# Mutating a minibinder against a nuclease-related domain protein

The target is a nuclease-related domain-containing protein from Curtobacterium flaccumfaciens.

Target sequence: MPWGRTTPPAPAHPRSAITTAEGTRRNEDPRDVGRGSHRRFAVALSSERQSTVAWKSGAAGEAVVGQALDAIASEEIVVLHDRRIPRTRANIDHIVITRAGVWVIDAKRYCGERPVLQVEGGLFRPRIEKLIVGGDRTKLVDSVLRQAALVHEVVDPVSVHGALCFVVADWPLFGGSFATRGIEVCWPKRPAKQLASLDGQVDVTAVAATITAHFPPA

Starting binder: MTLEEIEKILDEFEEEVEKMEERIRKGIGTEEDLEILAGMKYFMNMNADDYMKPNMSSEFKKRAVKIYARMERVLDRLKALLRRQAQ

Backbone model:
């Protein structure tokens, strides 16, 4: 029912296969490597009005994902940010605990690139899904799957789900999200909107306490 | 946001897009231009619900969609220009 089941993520499917054609027309070698965007300070050089500066400042932030999640936080939705994976230097950007389950959400910046799902095989060879965002970024899906699995080990049998949010990416005005291997790929505000409407029977306080104990602040 | 604030922002976005189209026609494009354009699209994407509220006129909604589609086209042209410059 909710997109939130953790049992092994099924590959995203028929709709996502259709979007493959779109991805092939533009994703050759963009220069937007996801970091150069710290040049947002250059946006302020335009000496524009405050409203104009506001939209340029909005271009800065992976923070927009966390802010949207914080806006839905309540007694029944606990939002955690920047939690360290024990015995590593890796962090989980966002963990959201709801009555419907737990979400692991990772935010990445790929300025101006259109996220698309490329599908290969499926007849005489295994189906392979590739996440294309200015190149093959399938390892980002692998990373979120690993994070979800680590959290699930701690909260089993509570379901754990994953999402990748691409910030400053080239999204359609509406829509354009898809799932791959059970991971939702979407624009920054979509997870918060979807999570706010979910319900279920998870004991949010208990699960959040467990997660907080196992994944300390970064 | 109020309707007045949104319309002012759309006016500013149209102006910036026109400037970028002119630059592209002259074969001029930079990574900064890409970041600005991507940022404008990002802002509209983040606030899409404000633009499409039921109380917004059909004319306003069509304008917002048209500006966004224009940004998409200019972004594609800018990316193509930058790729040629890198060769």
């Amino acid at each position: 029912m909710p997109w939130g089941r953790t049992t092994p993520p099924a590959p995203a499917h028929p709709r996502s296969a259709i979007t493959t054609a779109e991805g092939t027309r533009r994703n050759e070698d963009p220069r937007d490597v996801g970091r150069g965007s710290h040049r947002r300070f250059a946006v302020a050089l335009s000496s524009e009005r405050q409203s104009t500066v506001a939209w340029k400042s909005g271009a800065a932030g992976e923070a927009v994902v966390g802010q949207a999640l914080d806006a839905i936080a309540s007694e029944e939705i606990v939002v955690l940010h920047d939690r360290r994976i024990p015995r590593t230097r890796a962090n989980i950007d966002h963990i959201v605990i709801t009555r419907a389950g737990v979400w692991v959400i990772d935010a990445k910046r790929y300025c101006g690139e259109r996220p698309v799902l490329q599908v290969e095989g499926g007849l005489f060879r295994p189906r392979i899904e590739k996440l294309i965002v200015g190149g093959d970024r399938t390892k980002l899906v692998d990373s979120v799957l690993r994070q979800a699995a680590l959290v699930h080990e701690v909260v089993d049998p509570v379901s754990v789900h994953g999402a990748l949010c691409f910030v400053v990416a080239d999204w359609p005005l509406f829509g354009g999200s898809f799932a791959t291997r059970g991971i939702e790929v979407c624009w920054p505000k979509r997870p918060a909107k979807q999570l706010a409407s979910l319900d279920g029977q998870v004991d949010v306080t208990a699960v959040a306490a467990t997660i907080t104990a196992h994944f300390p602040p970064a | 946001m109020t309707l007045e604030e949104i319309e002012k922002i759309l006016d500013e976005f149209e102006e910036e897009v026109e400037k970028m189209e002119e630059r592209i026609r002259k074969g001029i494009g930079t990574e900064e231009d890409l970041e600005i354009l991507a940022g404008m699209k990002y802002f509209m994407n983040m606030n899409a619900d404000d633009y499409m509220k039921p109380n917004m006129s059909s004319e306003f909604k069509k304008r917002a969609v048209k500006i966004y589609a224009r940004m998409e086209r200019v972004l594609d042209r800018l990316k193509a220009l930058l790729r040629r410059q890198a060769q």

Every structure and binding outcome here is computed, and none comes from an experiment.

## 1. A48F

Mutating A to F at position 48, in binder helix 2, lowers predicted affinity. The alanine rests against target F174, whereas the phenylalanine meets L173. The binder shifts, its M52 leaving F174 and its L75 leaving G112, which suggests the ring is too bulky.

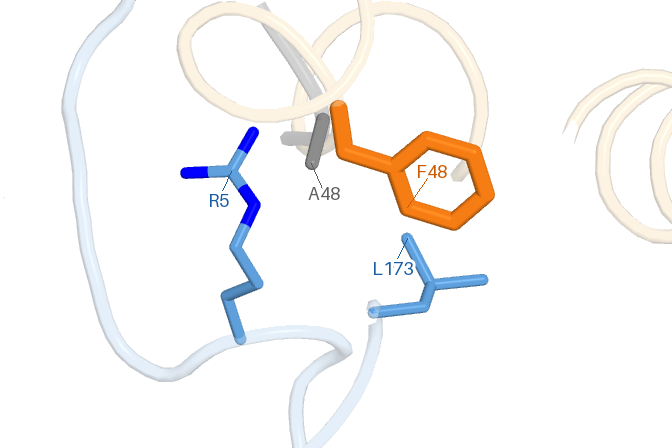
A48F near target R5 and L173, with the old side chain gray, the new one orange and target residues blue. Dashes in these pictures mark polar contacts in a single prediction; the text follows the consensus of the predictions, so the two can differ.

## 2. E32Y and E72I

With E to Y at position 32 and E to I at 72, the mutant is strongly disfavored by the calculation. No reliable binding arrangement emerges. Binder E32 has no steady contact, but E72 in helix 3 forms a salt bridge with target R114. Losing it may matter, though the mutations are not separated.

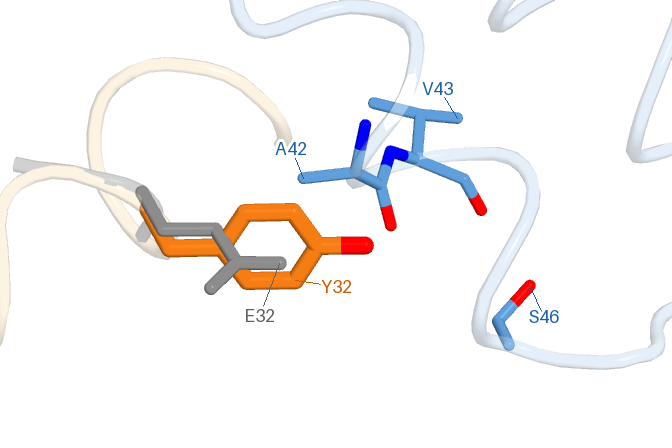
E32Y with target A42, V43 and S46.

## 3. N45Q

Changing N to Q at position 45, in helix 2, raises predicted affinity. The asparagine hydrogen-bonds to the backbone of target P172. As the binder shifts, the longer glutamine instead lies against W171, L173 and W187, probably covering more nonpolar surface. This mutant becomes the reference.

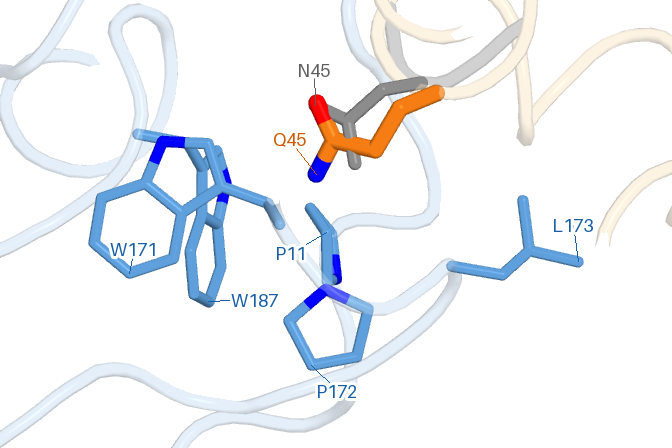
N45Q with target P11, W171, P172, L173 and W187.

## 4. E15L

E to L at position 15, in helix 1, leaves predicted affinity about level. The glutamate has no lasting contact, and the leucine only grazes target D29 and P30. The reference stays.

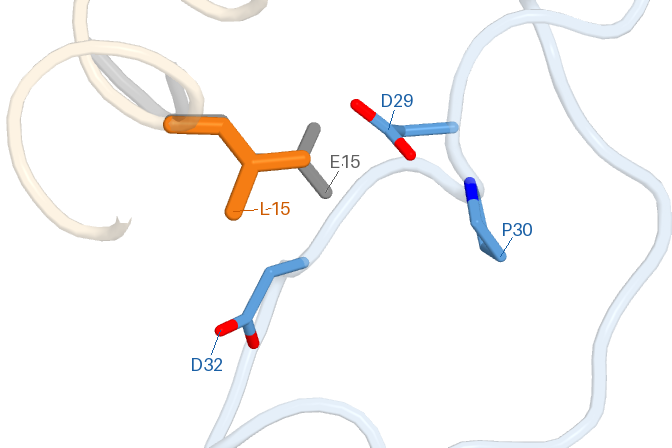
E15L with target D29, P30 and D32.

## 5. D76L

Replacing D with L at position 76, in helix 3, gives a comparable predicted binder and is not kept. A like charge near target D170 disappears, but the leucine finds no partner. Binder K79 trades its salt bridge from D170 to E113.

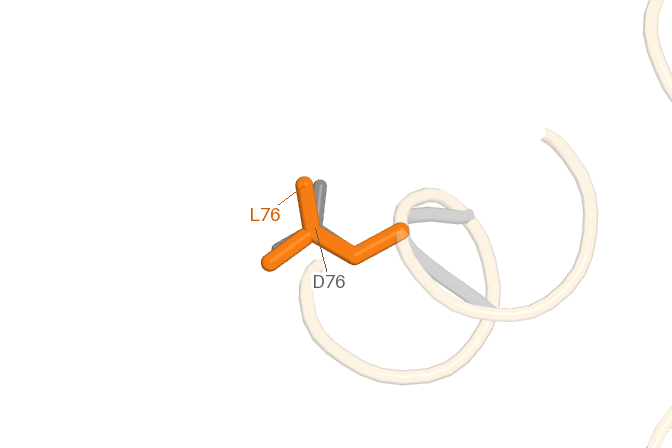
D76L, with no target residue close enough to draw.

## 6. L75F

With L to F at position 75, in helix 3, predicted affinity falls sharply. Both side chains contact target G112 and D170, but the binder moves: its A38 leaves C111, and its K41 and Y42 lose hydrogen bonds to the W171 and G61 backbones. The larger ring may lever helix 2 out of place.

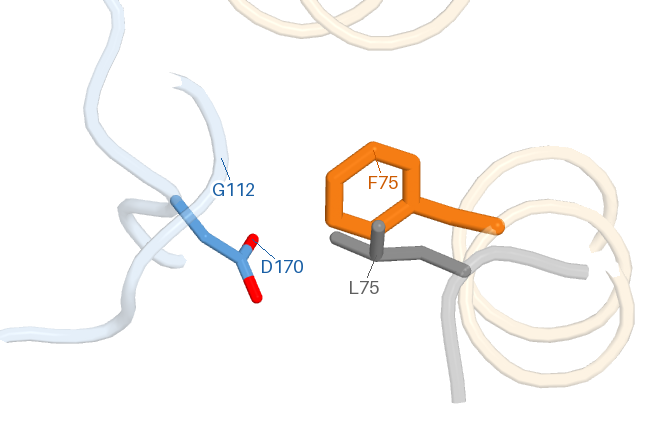
L75F with target G112 and D170.

## 7. Q45D

Q to D at position 45 makes a much poorer predicted binder. The aspartate only brushes target W171, giving up L173 and W187. Binder Y42 and M52 also lose contacts, and Y68 loses its hydrogen bond to the W171 backbone. A short, charged group probably suits this nonpolar patch badly.

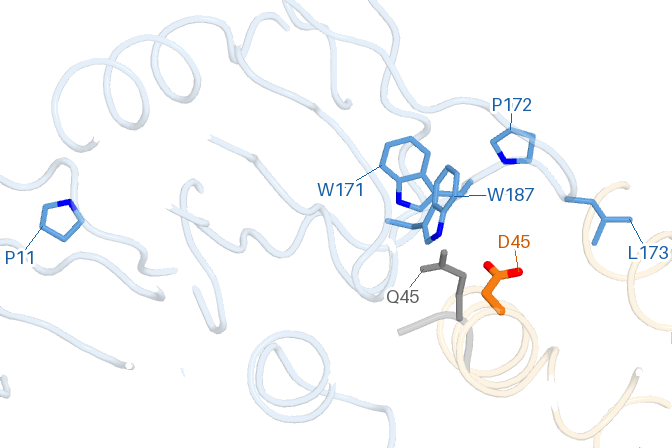
Q45D with target P11, W171, P172, L173 and W187.

## 8. K41D and L75Q

The mutant with K to D at position 41 and L to Q at 75 is far inferior by the score. It has no dependable modelled placement. In the reference, binder K41 pairs with target D170 and hydrogen-bonds to the W171 backbone. Aspartate could repel D170 while glutamine weakens the leucine's nonpolar contact, so either may contribute.

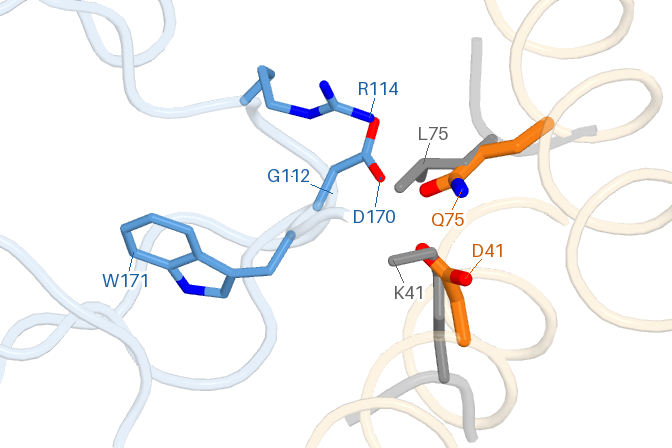
K41D and L75Q with target G112, R114, D170 and W171.

## 9. E16I and L75R

Combining E to I at position 16 with L to R at 75 is expected to give a weaker binder. Binder I16 firms up a marginal contact with target F41, and R75 replaces the leucine's packing with a salt bridge to D170. Yet binder A38, K41 and Y42 lose the same contacts as with L75F, hinting that larger residues fit poorly at 75.

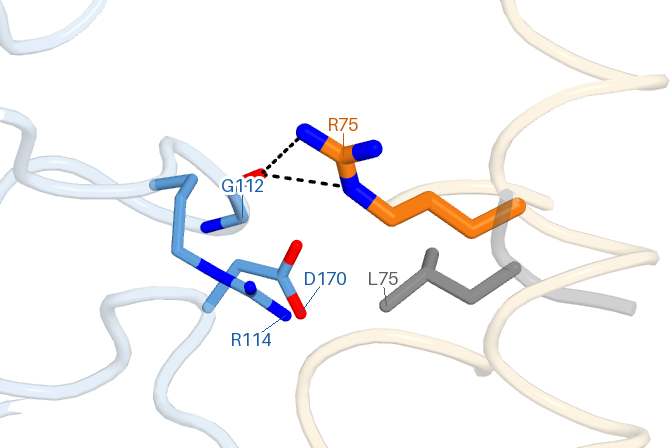
L75R with target G112, R114 and D170.

## 10. Y42K and F43M

Predicted affinity drops steeply with Y to K at position 42 and F to M at 43. Binder Y42 hydrogen-bonds to the target G61 backbone and nestles against V167, V168 and P188, whereas lysine keeps only V168. M43 reaches W55, but the binder docks differently. A charge among these nonpolar residues is one possible cause.

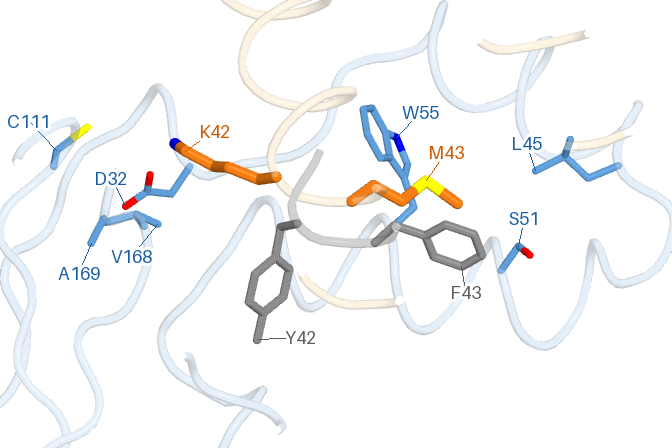
Y42K and F43M with target D32, L45, S51, W55, C111, V168 and A169.

## 11. E32D and M46D

Together, E to D at position 32 and M to D at 46 are disfavored by the calculation. Position 32 still has no steady partner. Binder D46 gains a salt bridge with target K189 but gives up the methionine's contacts with W187 and P188 and its backbone hydrogen bond to K189. Binder A38, K41 and Y42 also lose contacts, so the new charge pair apparently cannot compensate.

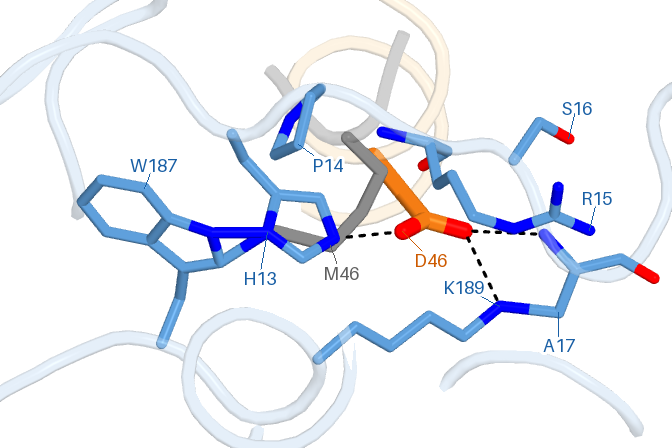
M46D with target H13, P14, R15, S16, A17, W187 and K189.

## 12. M46Q

M to Q at position 46 hardly changes predicted affinity, and the reference stands. The glutamine loses target P188 but stays against W187 and K189 and hydrogen-bonds to the K189 backbone. A neutral side chain of similar length seems sufficient.

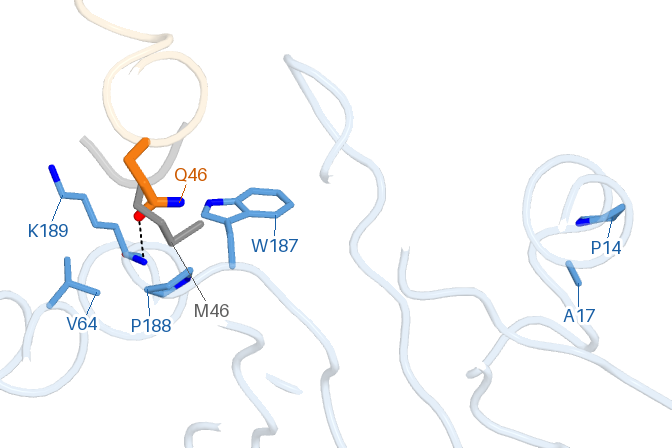
M46Q with target P14, A17, V64, W187, P188 and K189.

## 13. A48V

A to V at position 48 yields a better predicted binder, which becomes the reference. Valine keeps the alanine's contact with target F174 and adds L173. It appears large enough to reach both without the crowding suspected for phenylalanine.

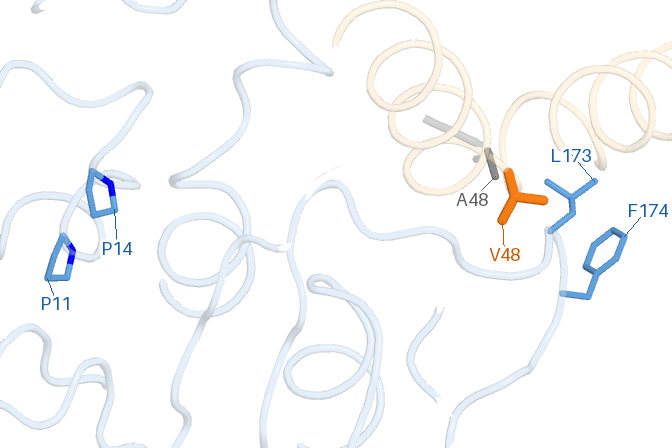
A48V with target P11, P14, L173 and F174.

## 14. I9H and Y42Q

With I to H at position 9 and Y to Q at 42, predicted affinity rises, and both are carried forward. Neither residue at binder position 9 steadily touches the target. Q42 loses target P188, keeps V167 and V168, and hydrogen-bonds to the A59 and V168 backbones. Binder A38 also gains V168. The new hydrogen bonds are a plausible explanation, although Y42Q is not tested alone.

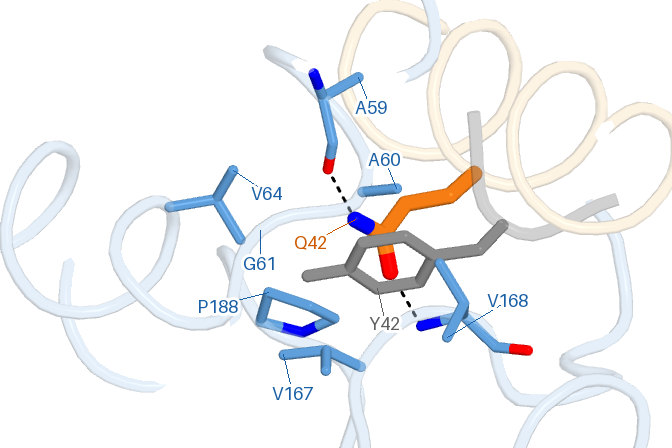
Y42Q with target A59, A60, G61, V64, V167, V168 and P188.

## 15. G39L and Q45V

G to L at position 39 plus Q to V at 45 is about even by the score and is not adopted. Binder L39 fits against target A60 and V168, where glycine makes little contact, and V45 adds W171 to L173 and W187. Losses may offset this, including binder K41's hydrogen bond to W171 and Q42's contact with V167.

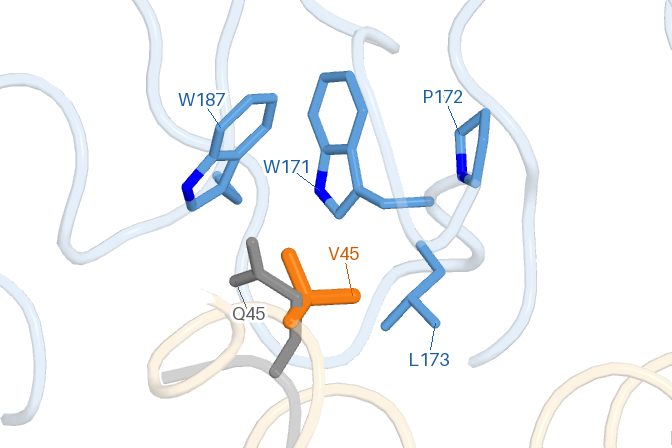
Q45V with target W171, P172, L173 and W187.

## 16. F43V

F to V at position 43 is expected to bind about as well as the reference, which is retained. The smaller valine loses target A59 but keeps W55, suggesting that the ring is dispensable.

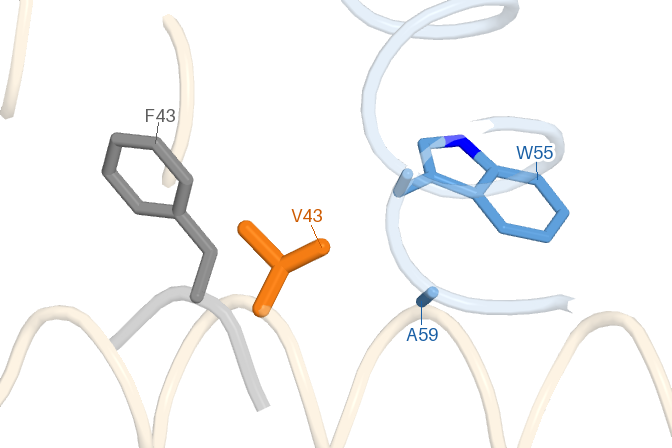
F43V with target W55 and A59.

## The resulting design

The best design is mutant 14, carrying I9H, Y42Q, N45Q and A48V. It is a far better predicted binder than the start, with a confidently modelled interface.

Final binder: MTLEEIEKHLDEFEEEVEKMEERIRKGIGTEEDLEILAGMKQFMQMNVDDYMKPNMSSEFKKRAVKIYARMERVLDRLKALLRRQAQ

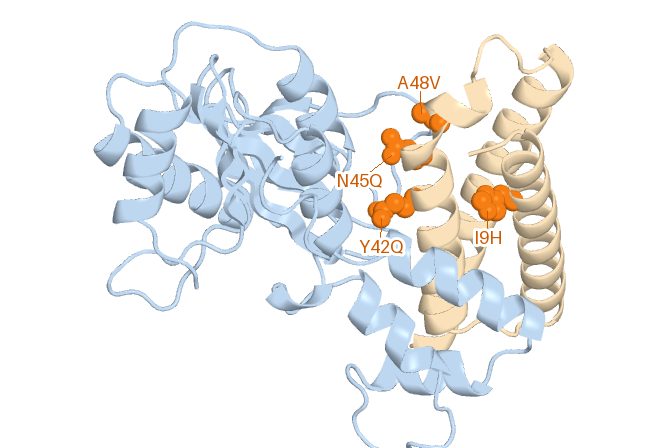
The whole final complex, with the target pale blue, the binder pale orange and the changed side chains as orange spheres.

## What the predictions favor

Binder helix 2 carries most of the interface. The predictions favor an uncharged residue at 45 that reaches target L173 and W187, valine at 48 against L173 and F174, and methionine or glutamine at 46 beside K189. At 42, glutamine, tested with H9, offers hydrogen bonds to the target backbone. Binder F13, M40 and F43 cover target W55, with valine also tolerated at 43.

Around target D170, the preferred design keeps binder K41 as the charge partner and L75 as a compact nonpolar neighbor. Binder E72 pairs with target R114, and Y68 hydrogen-bonds to the W171 backbone.

The calculation argues against phenylalanine at 48 or 75 and aspartate at 45. Aspartate at 41 or 46, lysine at 42, isoleucine at 72, and arginine or glutamine at 75 also warrant caution, though each appears only in a double mutant. A new contact seems of little value if it displaces existing ones.